Mutating a nanobody against a Xanthomonadales thioesterase

The nanobody covered a patch of β-strands and neighbouring loops on a thioesterase from Xanthomonadales. This surface mixed small hydrophobic side chains with threonines, a histidine and a few charged residues. Every structure and binding outcome described here came from a prediction model, and none was measured.

The target sequence was: MTIRDRRAVHNHLGTVHAIALCAMAELAAGLLAEAGLPAAMRWIPRGMSVEYLAKARGRMRATATFAEPPRVAAEGYTLPVEVVVVDPAGTAVLHARIAMWVSPRPRLGG

The starting nanobody was: QVQLVESGGGLVQAGGTLKLSCAASGSISKIFEMAWYRQAPGKQRELVASILKGGSTDYADSVKGRFTISKDNAENTLYLRMNSLKPEDTAVYYCKALLISGRRVSDYWGQGTQVTVSS

The predicted pose of the binder on its target:
């Protein structure tokens, strides 16, 4: 079963600083990974690239999706997450791509 | 390039139903999200509903339970079914497509279609 899209919302009034936008993107990606990965897999973010697209003002909406289907795997793999942050009028203000390292959870009692 | 053409707006009495359509053409394979926005006179444009490439939807609180967003991938058409319309729903409705290609993000907007709900 593949989960291709989820969303997380982080609202901020007023002018939004670039670091806060990055924090929104990371939060959205983390919520996506927690909700959307198979129970047998765990994740850690390994990196993020960011493009600042427009001045950020008002209440922001971050939307995160997996760039490719998550899967159960015996080995670790990289799963990119795409995040776009938009302002209330629908203008994209930030695009982030987060490299998630997805790997099997350790078994207990085997 | 993506072109978006809305249709289906009009005048309807309160309690009525309309179905808006947005036909998408051009380089549509990179669409990340499609959405309906609306703008009433004197107000800022606001999100009504959105749908992601994978089918996940979201709705403004003011329209939940009354409006349904959907898409037909074979026809590359986005729909908004609007039930139980209220005068407060009167606005120009815009179709939006957000595309991601590599590091480039592009917005495309339709021309808008007027919805007028009379009491």
């Amino acid at each position: 079963m593949t989960i291709r899209d989820r969303r997380a919302v982080h609202n901020h009034l007023g002018t939004v600083h670039a670091i806060a936008l990055c924090a929104m993107a990371e939060l959205a990606a983390g919520l996506l990974a927690e909700a959307g990965l198979p129970a047998a897999m765990r994740w850690i973010p390994r990196g993020m690239s960011v493009e600042y697209l427009a001045k950020a003002r008002g209440r922001m909406r971050a939307t995160a999706t997996f760039a490719e289907p998550p899967r159960v795997a015996a080995e670790g793999y990289t799963l990119p997450v795409e995040v776009v942050v938009v302002d209330p009028a629908g203008t994209a203000v930030l695009h982030a791509r987060i490299a998630m390292w997805v790997s099997p959870r350790p078994r207990l009692g085997g | 390039q993506v072109q978006l053409v809305e249709s289906g707006g009009g005048l309807v009495q309160a309690g009525g139903t309309l179905k808006l359509s947005c036909a998408a053409s051009g380089s549509i394979s990179k669409i990340f999200e499609m959405a309906w926005y609306r703008q009433a006179p004197g107000k800022q444009r606001e999100l009504v509903a959105s749908i992601l490439k994978g089918g996940s939807t979201d709705y403004a609180d003011s329209v939940k339970g009354r409006f349904t967003i959907s898409k037909d991938n074979a026809e590359n058409t986005l729909y908004l079914r609007m039930n139980s319309l209220k005068p407060e729903d009167t606005a120009v409705y815009y179709c939006k497509a957000l595309l991601i290609s590599g590091r480039r993000v592009s917005d495309y907007w339709g021309q808008g279609t007027q919805v007028t709900v009379s009491s």

Residues are numbered sequentially along each chain, without an antibody numbering scheme. In the starting model, the binder's CDR1 and CDR2 lay over the target strand carrying Arg61, Thr63 and Thr65. CDR3 reached across the target's Val84 and His95 to Leu53 and Glu51, while the framework met the target loop at Ala89 and Gly90. Each step mutated the best design so far, the current lead, and was compared with it.

The first step was S56G, at a CDR2 serine that had no lasting contact with the target. The mutant scored about level with the starting design, which stayed in place. Glycine made no contact either, so the serine hydroxyl appeared to contribute little.

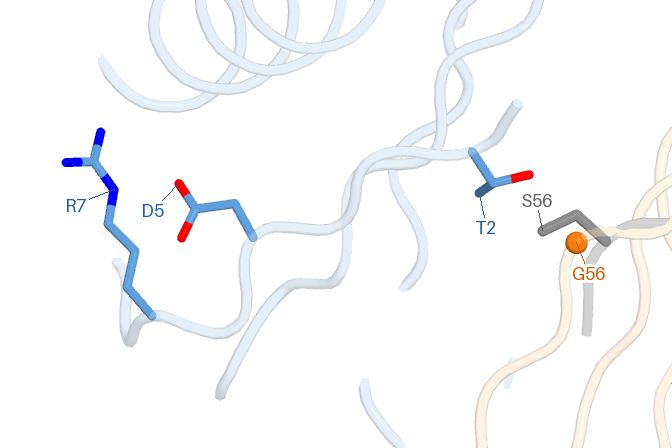
S56G near the target's Thr2, Asp5 and Arg7, with the old side chain in gray, the new one in orange and target residues in blue. In every panel, a dashed line is a polar contact in that particular model; some don't hold up in repeat predictions, and the text doesn't count them.

Next came F32T with D58F. The binder's Phe32, in CDR1, had rested on the target's Thr63, Thr65 and Val84, whereas Asp58 in CDR2 had no regular partner. The pair scored far below the current lead, and the model could not place the binder with confidence. Threonine may have been too small to cover the surface under the ring, but either mutation could have been responsible.

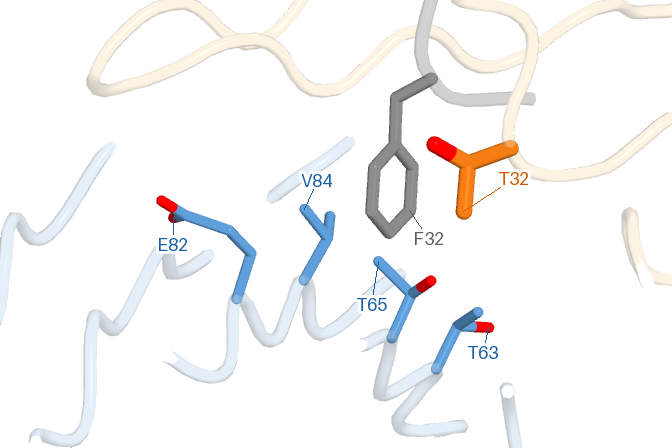
F32T beside the target's Thr63, Thr65, Glu82 and Val84.

K53Y replaced a CDR2 lysine that was not steadily engaged with the target. Predicted binding was essentially unchanged, and the mutation was not kept. The tyrosine also found no partner, which suggested that neither a charge nor a ring mattered much there in this background.

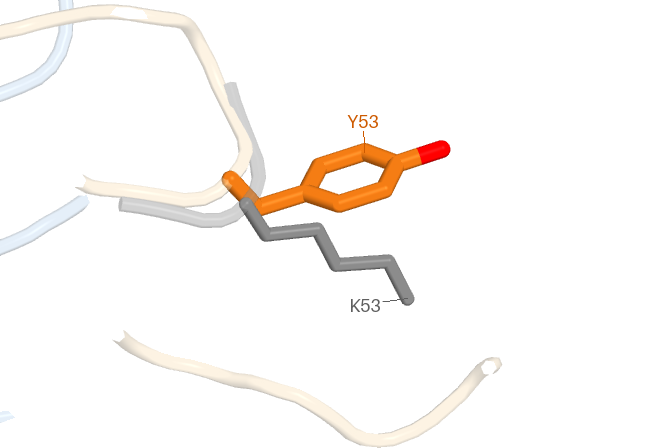
K53Y, with no target residue near enough to be drawn.

The fourth step combined L52K and I100K. The binder's Leu52, in CDR2, had leaned on the target's Thr63, and Ile100 in CDR3 had lain against Glu82, Val84 and His95. The result was a far poorer predicted binder, with no reliable docking arrangement. Burying a lysine means stripping water from its charge, a cost that may have arisen at either site or both.

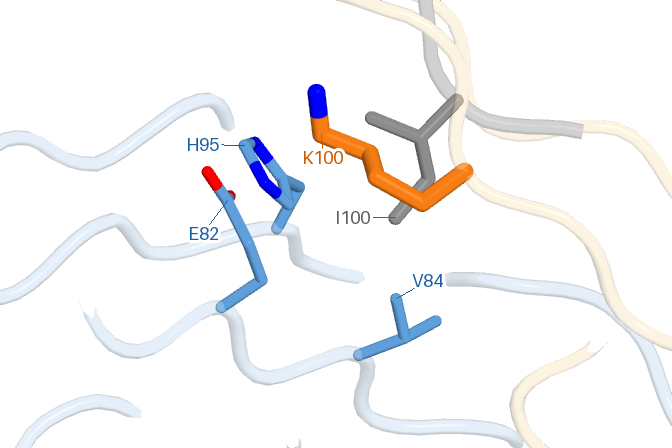
I100K with the target's Glu82, Val84 and His95.

L98F and V105S then altered CDR3, where Leu98 had touched the target's Val84, and Val105 its Leu53 and His95. This design scored below the current lead. Phe98 reached the target's Leu53, Val84 and Ala92, while Ser105 hydrogen-bonded to Glu51 and lay against His95. The binder's Arg45 and Asp107 also gained contacts with the target loop. However, its Arg103 lost a salt bridge to Glu51, Ile100 left Val84, and Phe32 left Thr63. The new interactions apparently did not repay those losses, though the two mutations could not be judged separately.

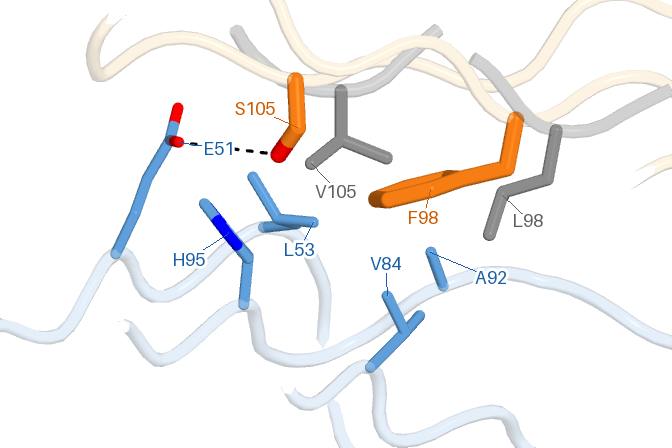
V105S and L98F among the target's Glu51, Leu53, Val84, Ala92 and His95.

Step six paired F32H with S56G, changing the ring that sat on the target's Thr63, Thr65 and Val84 along with the unengaged CDR2 serine. The mutant was a better predicted binder and became the current lead, carrying both mutations forward. His32 hydrogen-bonded to the target's Thr63, including its backbone, and to Thr65, while packing against Ala64, Thr65 and Val84. The binder's Leu52 and Lys53 also settled onto Thr65. Gly56 touched nothing and had been neutral alone, so the histidine was the likely source of the gain. An imidazole offers a flat face together with nitrogens that can pair with hydroxyls and backbone, a good match for a threonine-rich strand.

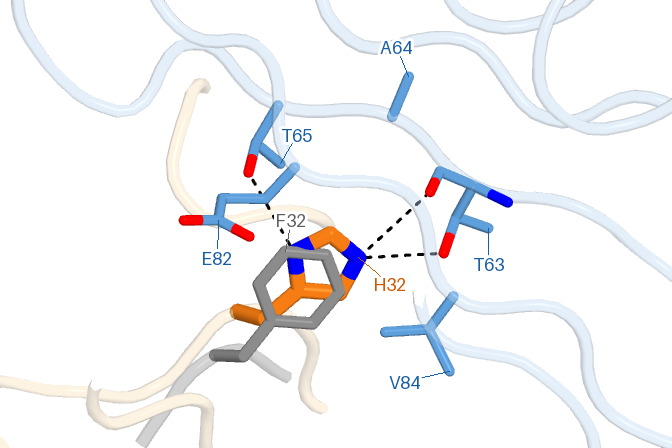
F32H against the target's Thr63, Ala64, Thr65, Glu82 and Val84.

G54S added a side chain at a CDR2 glycine that had no stable target contact. The mutation was expected to reduce affinity. Ser54 only grazed the target's Thr65, while the binder's Lys53 came off that residue and His32 lost its hold on Ala64 and the Thr63 backbone. Glycine can adopt backbone angles that other residues resist, so the serine may have reshaped the loop and disturbed its neighbours.

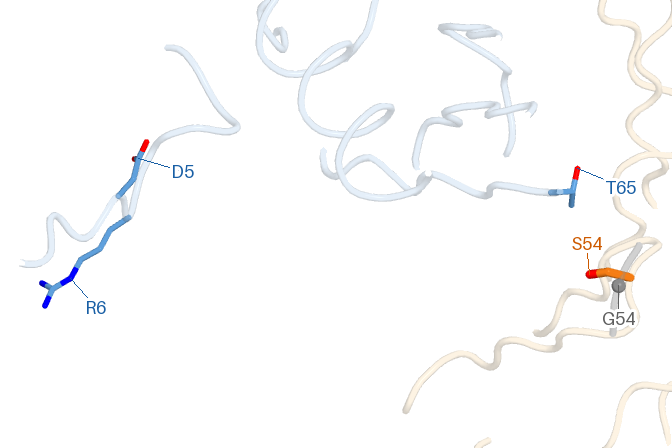
G54S near the target's Asp5, Arg6 and Thr65.

With I100S, the CDR3 isoleucine covering the target's Glu82, Val84 and His95 gave way to a small polar residue. The design scored below the current lead. Ser100 did hydrogen-bond to Glu82 and His95, but the packing on Val84 was gone, and the binder's Arg103 parted from the target's Glu51. Hydrophobic bulk seemed to be worth more here than hydrogen bonds, perhaps because it also steadied the loop.

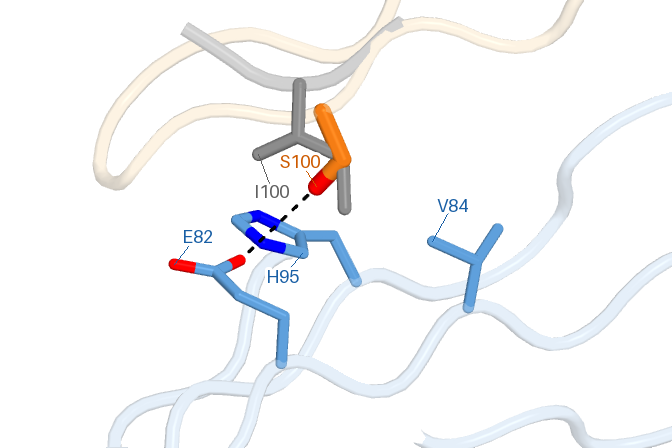
I100S facing the target's Glu82, Val84 and His95.

The ninth step made I100K alone, at the same isoleucine over Glu82, Val84 and His95. It was expected to reduce affinity sharply, and no trustworthy complex emerged. Although the target's Glu82 offered an opposite charge, lysine evidently could not stand in for a compact, branched hydrocarbon. This mutation might therefore have been enough to explain the fourth step, leaving the effect of L52K unknown.

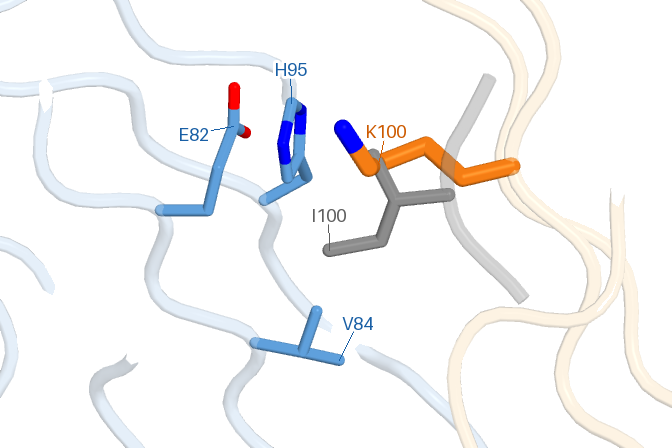
I100K next to the target's Glu82, Val84 and His95.

H32F and T57P followed. The binder's His32 had been bonded to the target's Thr63 and Thr65 and packed on Ala64 and Val84, while Thr57 in CDR2 had no consistent contact. The combination was a poorer predicted binder. Phe32 lay on the target's Thr63, Thr65, Glu82 and Val84 but could form no side-chain hydrogen bonds, and the binder's Lys53 lost Thr65. That fitted a preference for histidine, although Pro57, which touched nothing, could also have strained the backbone.

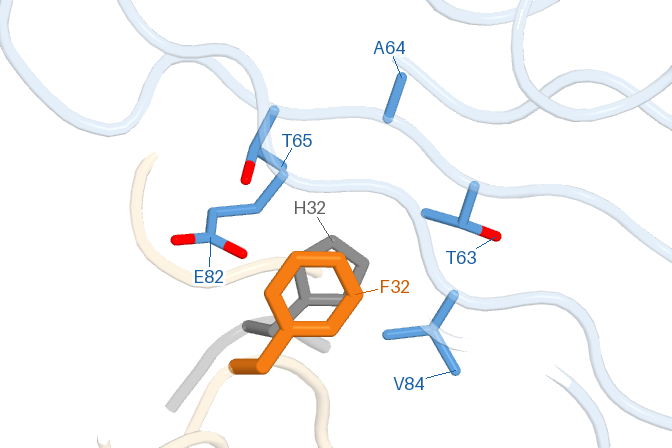
H32F over the target's Thr63, Ala64, Thr65, Glu82 and Val84.

The same two positions were changed in H32T with T57I, again removing the histidine from the target's threonine strand and replacing the unengaged Thr57. This design fell far below the current lead in score. Thr32 touched only the target's Thr65, and Ile57 made no contact. The binder's Leu52 and Lys53 both left Thr65 and Arg103 stopped packing on Glu51, though Val105 gained Val84. Both designs with Thr32 had fared very poorly, suggesting that a hydroxyl could not replace the reach of a ring, but each carried a second mutation.

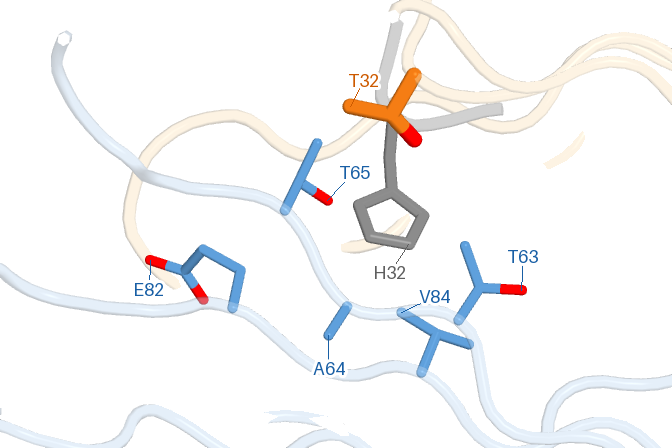
H32T with the target's Thr63, Ala64, Thr65, Glu82 and Val84.

Step twelve took L98F by itself, enlarging the CDR3 leucine that rested on the target's Val84. It gave a much poorer predicted binder. Phe98 met the target's Val86 and Ala92 instead of Val84, and the binder's Lys53 slipped off Thr65. In the fifth step the ring had kept Val84, yet that design had also scored below its parent. A rigid aromatic group was probably too bulky for a space that leucine filled comfortably.

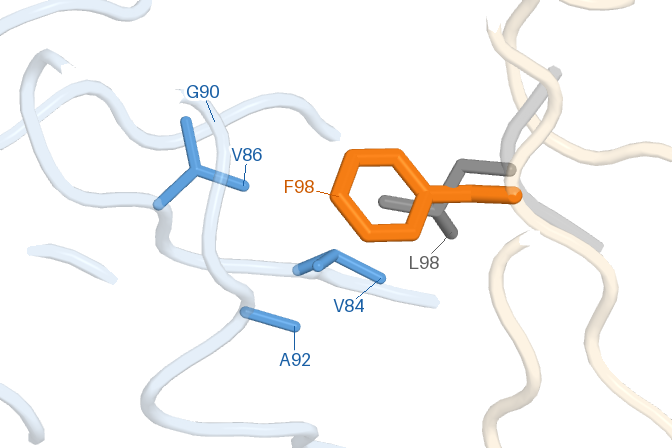
L98F among the target's Val84, Val86, Gly90 and Ala92.

G54A put just a methyl group on the contact-free CDR2 glycine. The mutant scored below the current lead. Ala54 did not engage the target, and the binder's Lys53 again lost Thr65. That so small an addition carried a cost supported the idea that the loop depended on glycine's backbone freedom.

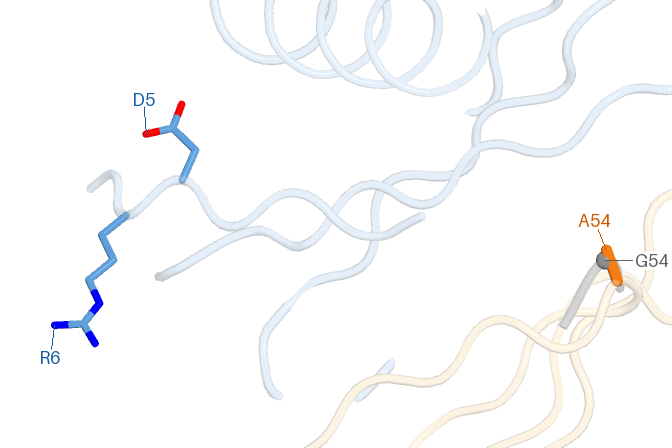
G54A near the target's Asp5 and Arg6.

G54N was then combined with G102L, replacing that same glycine and a CDR3 glycine that only brushed the target's His95. Together they were expected to reduce affinity greatly. Asn54 packed against and hydrogen-bonded to the target's Met1 and Thr2, Leu102 found no partner, and the binder's Arg103 lost Glu51, salt bridge included. Contacts with a chain end, which is often mobile, may be worth little. Either glycine could have been important to the shape of its loop.

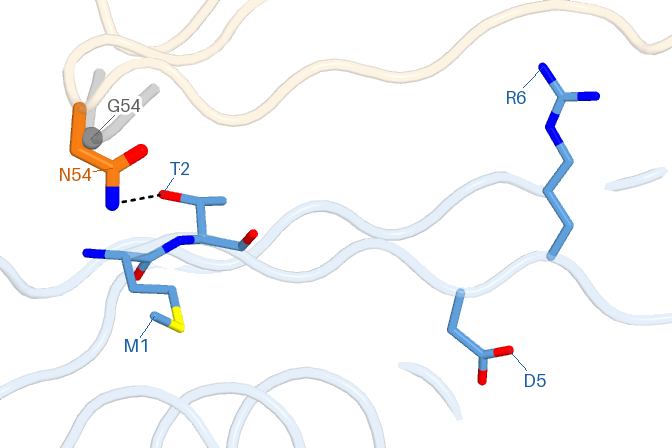
G54N with the target's Met1, Thr2, Asp5 and Arg6.

G55Y changed the adjacent CDR2 glycine, which likewise had no persistent contact. This mutant was a poorer predicted binder. The tyrosine gained nothing from the target, and the binder's Lys53 came away from Thr65, pointing again to an indirect effect on the loop.

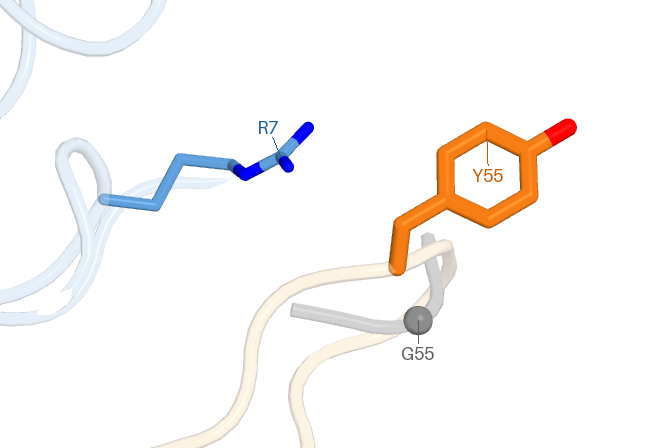
G55Y near the target's Arg7.

D107A trimmed a CDR3 aspartate that made only glancing contact with the target's Gly90. The mutation was expected to enhance affinity, and this design became the current lead. Ala107 had no steady contact, so the contacts did not explain the gain. One possibility was that it removed a carboxylate partly shielded from water without a good partner.

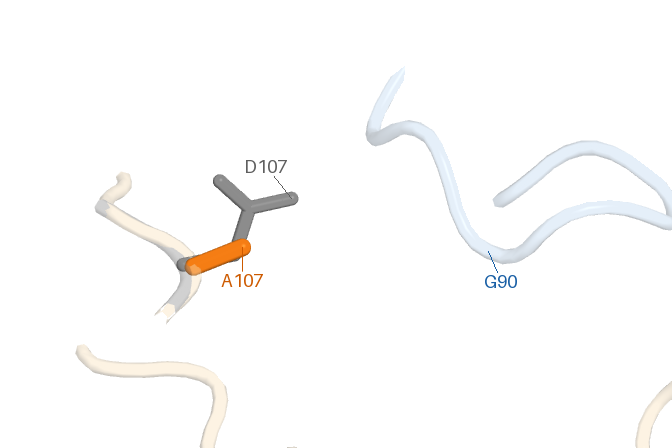
D107A beside the target's Gly90.

R103F exchanged the CDR3 arginine that lay against the target's Glu51 and formed a salt bridge with it. The design scored below the current lead. Phe103 merely skimmed the target's Ser49, Glu51 and His95. The likely cost was the lost charge pair, with little packing in return.

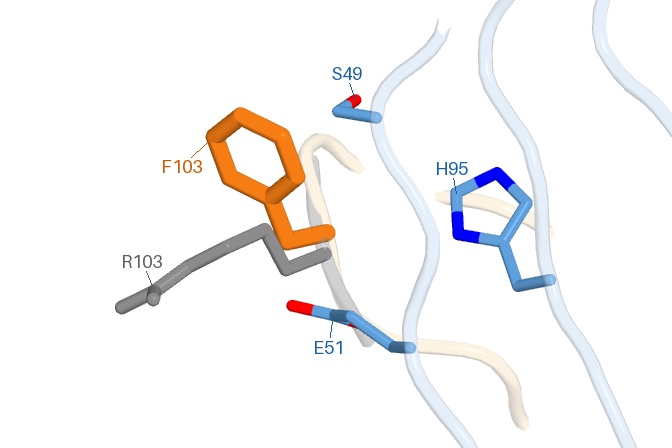
R103F near the target's Ser49, Glu51 and His95.

V105D placed an acid where the CDR3 valine had packed against the target's Leu53 and His95. It produced a far poorer predicted binder. Asp105 made no lasting contact, and the binder shifted on the target. Its Leu98 now met Thr63, Ile100 met Thr65 and Trp109 met Gly90, while His32 lost Ala64 and its hydrogen bonds to Thr63. A carboxylate was probably unwelcome against a leucine and close to the target's own Glu51.

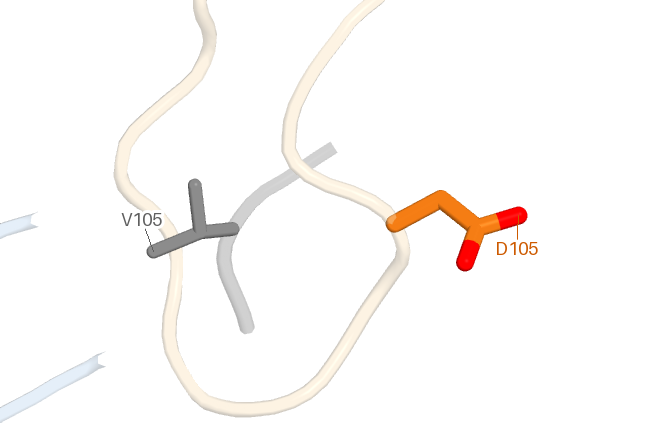
V105D, with the old binder laid onto the new pose and no target residue close enough to be drawn.

The best design overall carried F32H, S56G and D107A. It scored far above the starting nanobody, and its interface was predicted with confidence.

Its sequence was: QVQLVESGGGLVQAGGTLKLSCAASGSISKIHEMAWYRQAPGKQRELVASILKGGGTDYADSVKGRFTISKDNAENTLYLRMNSLKPEDTAVYYCKALLISGRRVSAYWGQGTQVTVSS

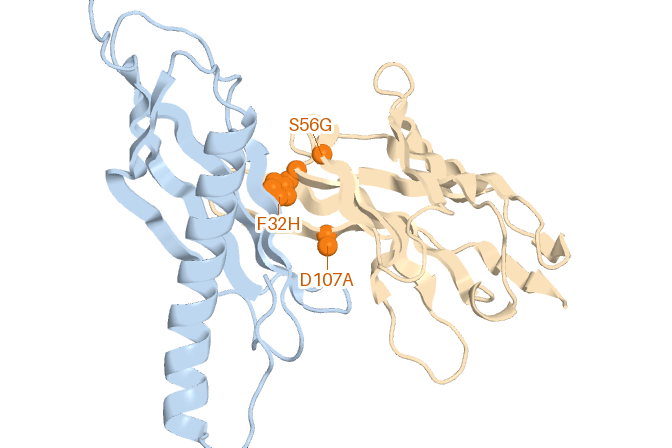
The whole final complex, with the target in pale blue, the binder in pale orange and the side chains that differ from the start as orange spheres.

The predictions favored a binder that met the target's Thr63 and Thr65 with a ring able to hydrogen-bond, histidine at position 32, flanked by Leu52 and Lys53. Over the target's Val84, His95 and Leu53 they favored medium-sized aliphatic side chains, the binder's Leu98, Ile100 and Val105. At the edges, the binder's Arg103 supplied a positive charge for Glu51, and its Glu33, Tyr37, Leu47 and Ser50 surrounded the target's Arg61. The binder's Arg45 and Lys96 bonded to the backbone of the target's Ala89 and Gly90. Those contacts with Arg61 and the loop were modelled but never probed by mutation.

The predictions also favored keeping the binder's glycines at 54 and 55 and having alanine instead of aspartate at 107. They argued against a charge at 100 or 105, a small polar residue at 100, and phenylalanine at 98 or 103. New hydrogen bonds tended to accompany a predicted gain only when the existing hydrophobic packing and the salt bridge to the target's Glu51 survived.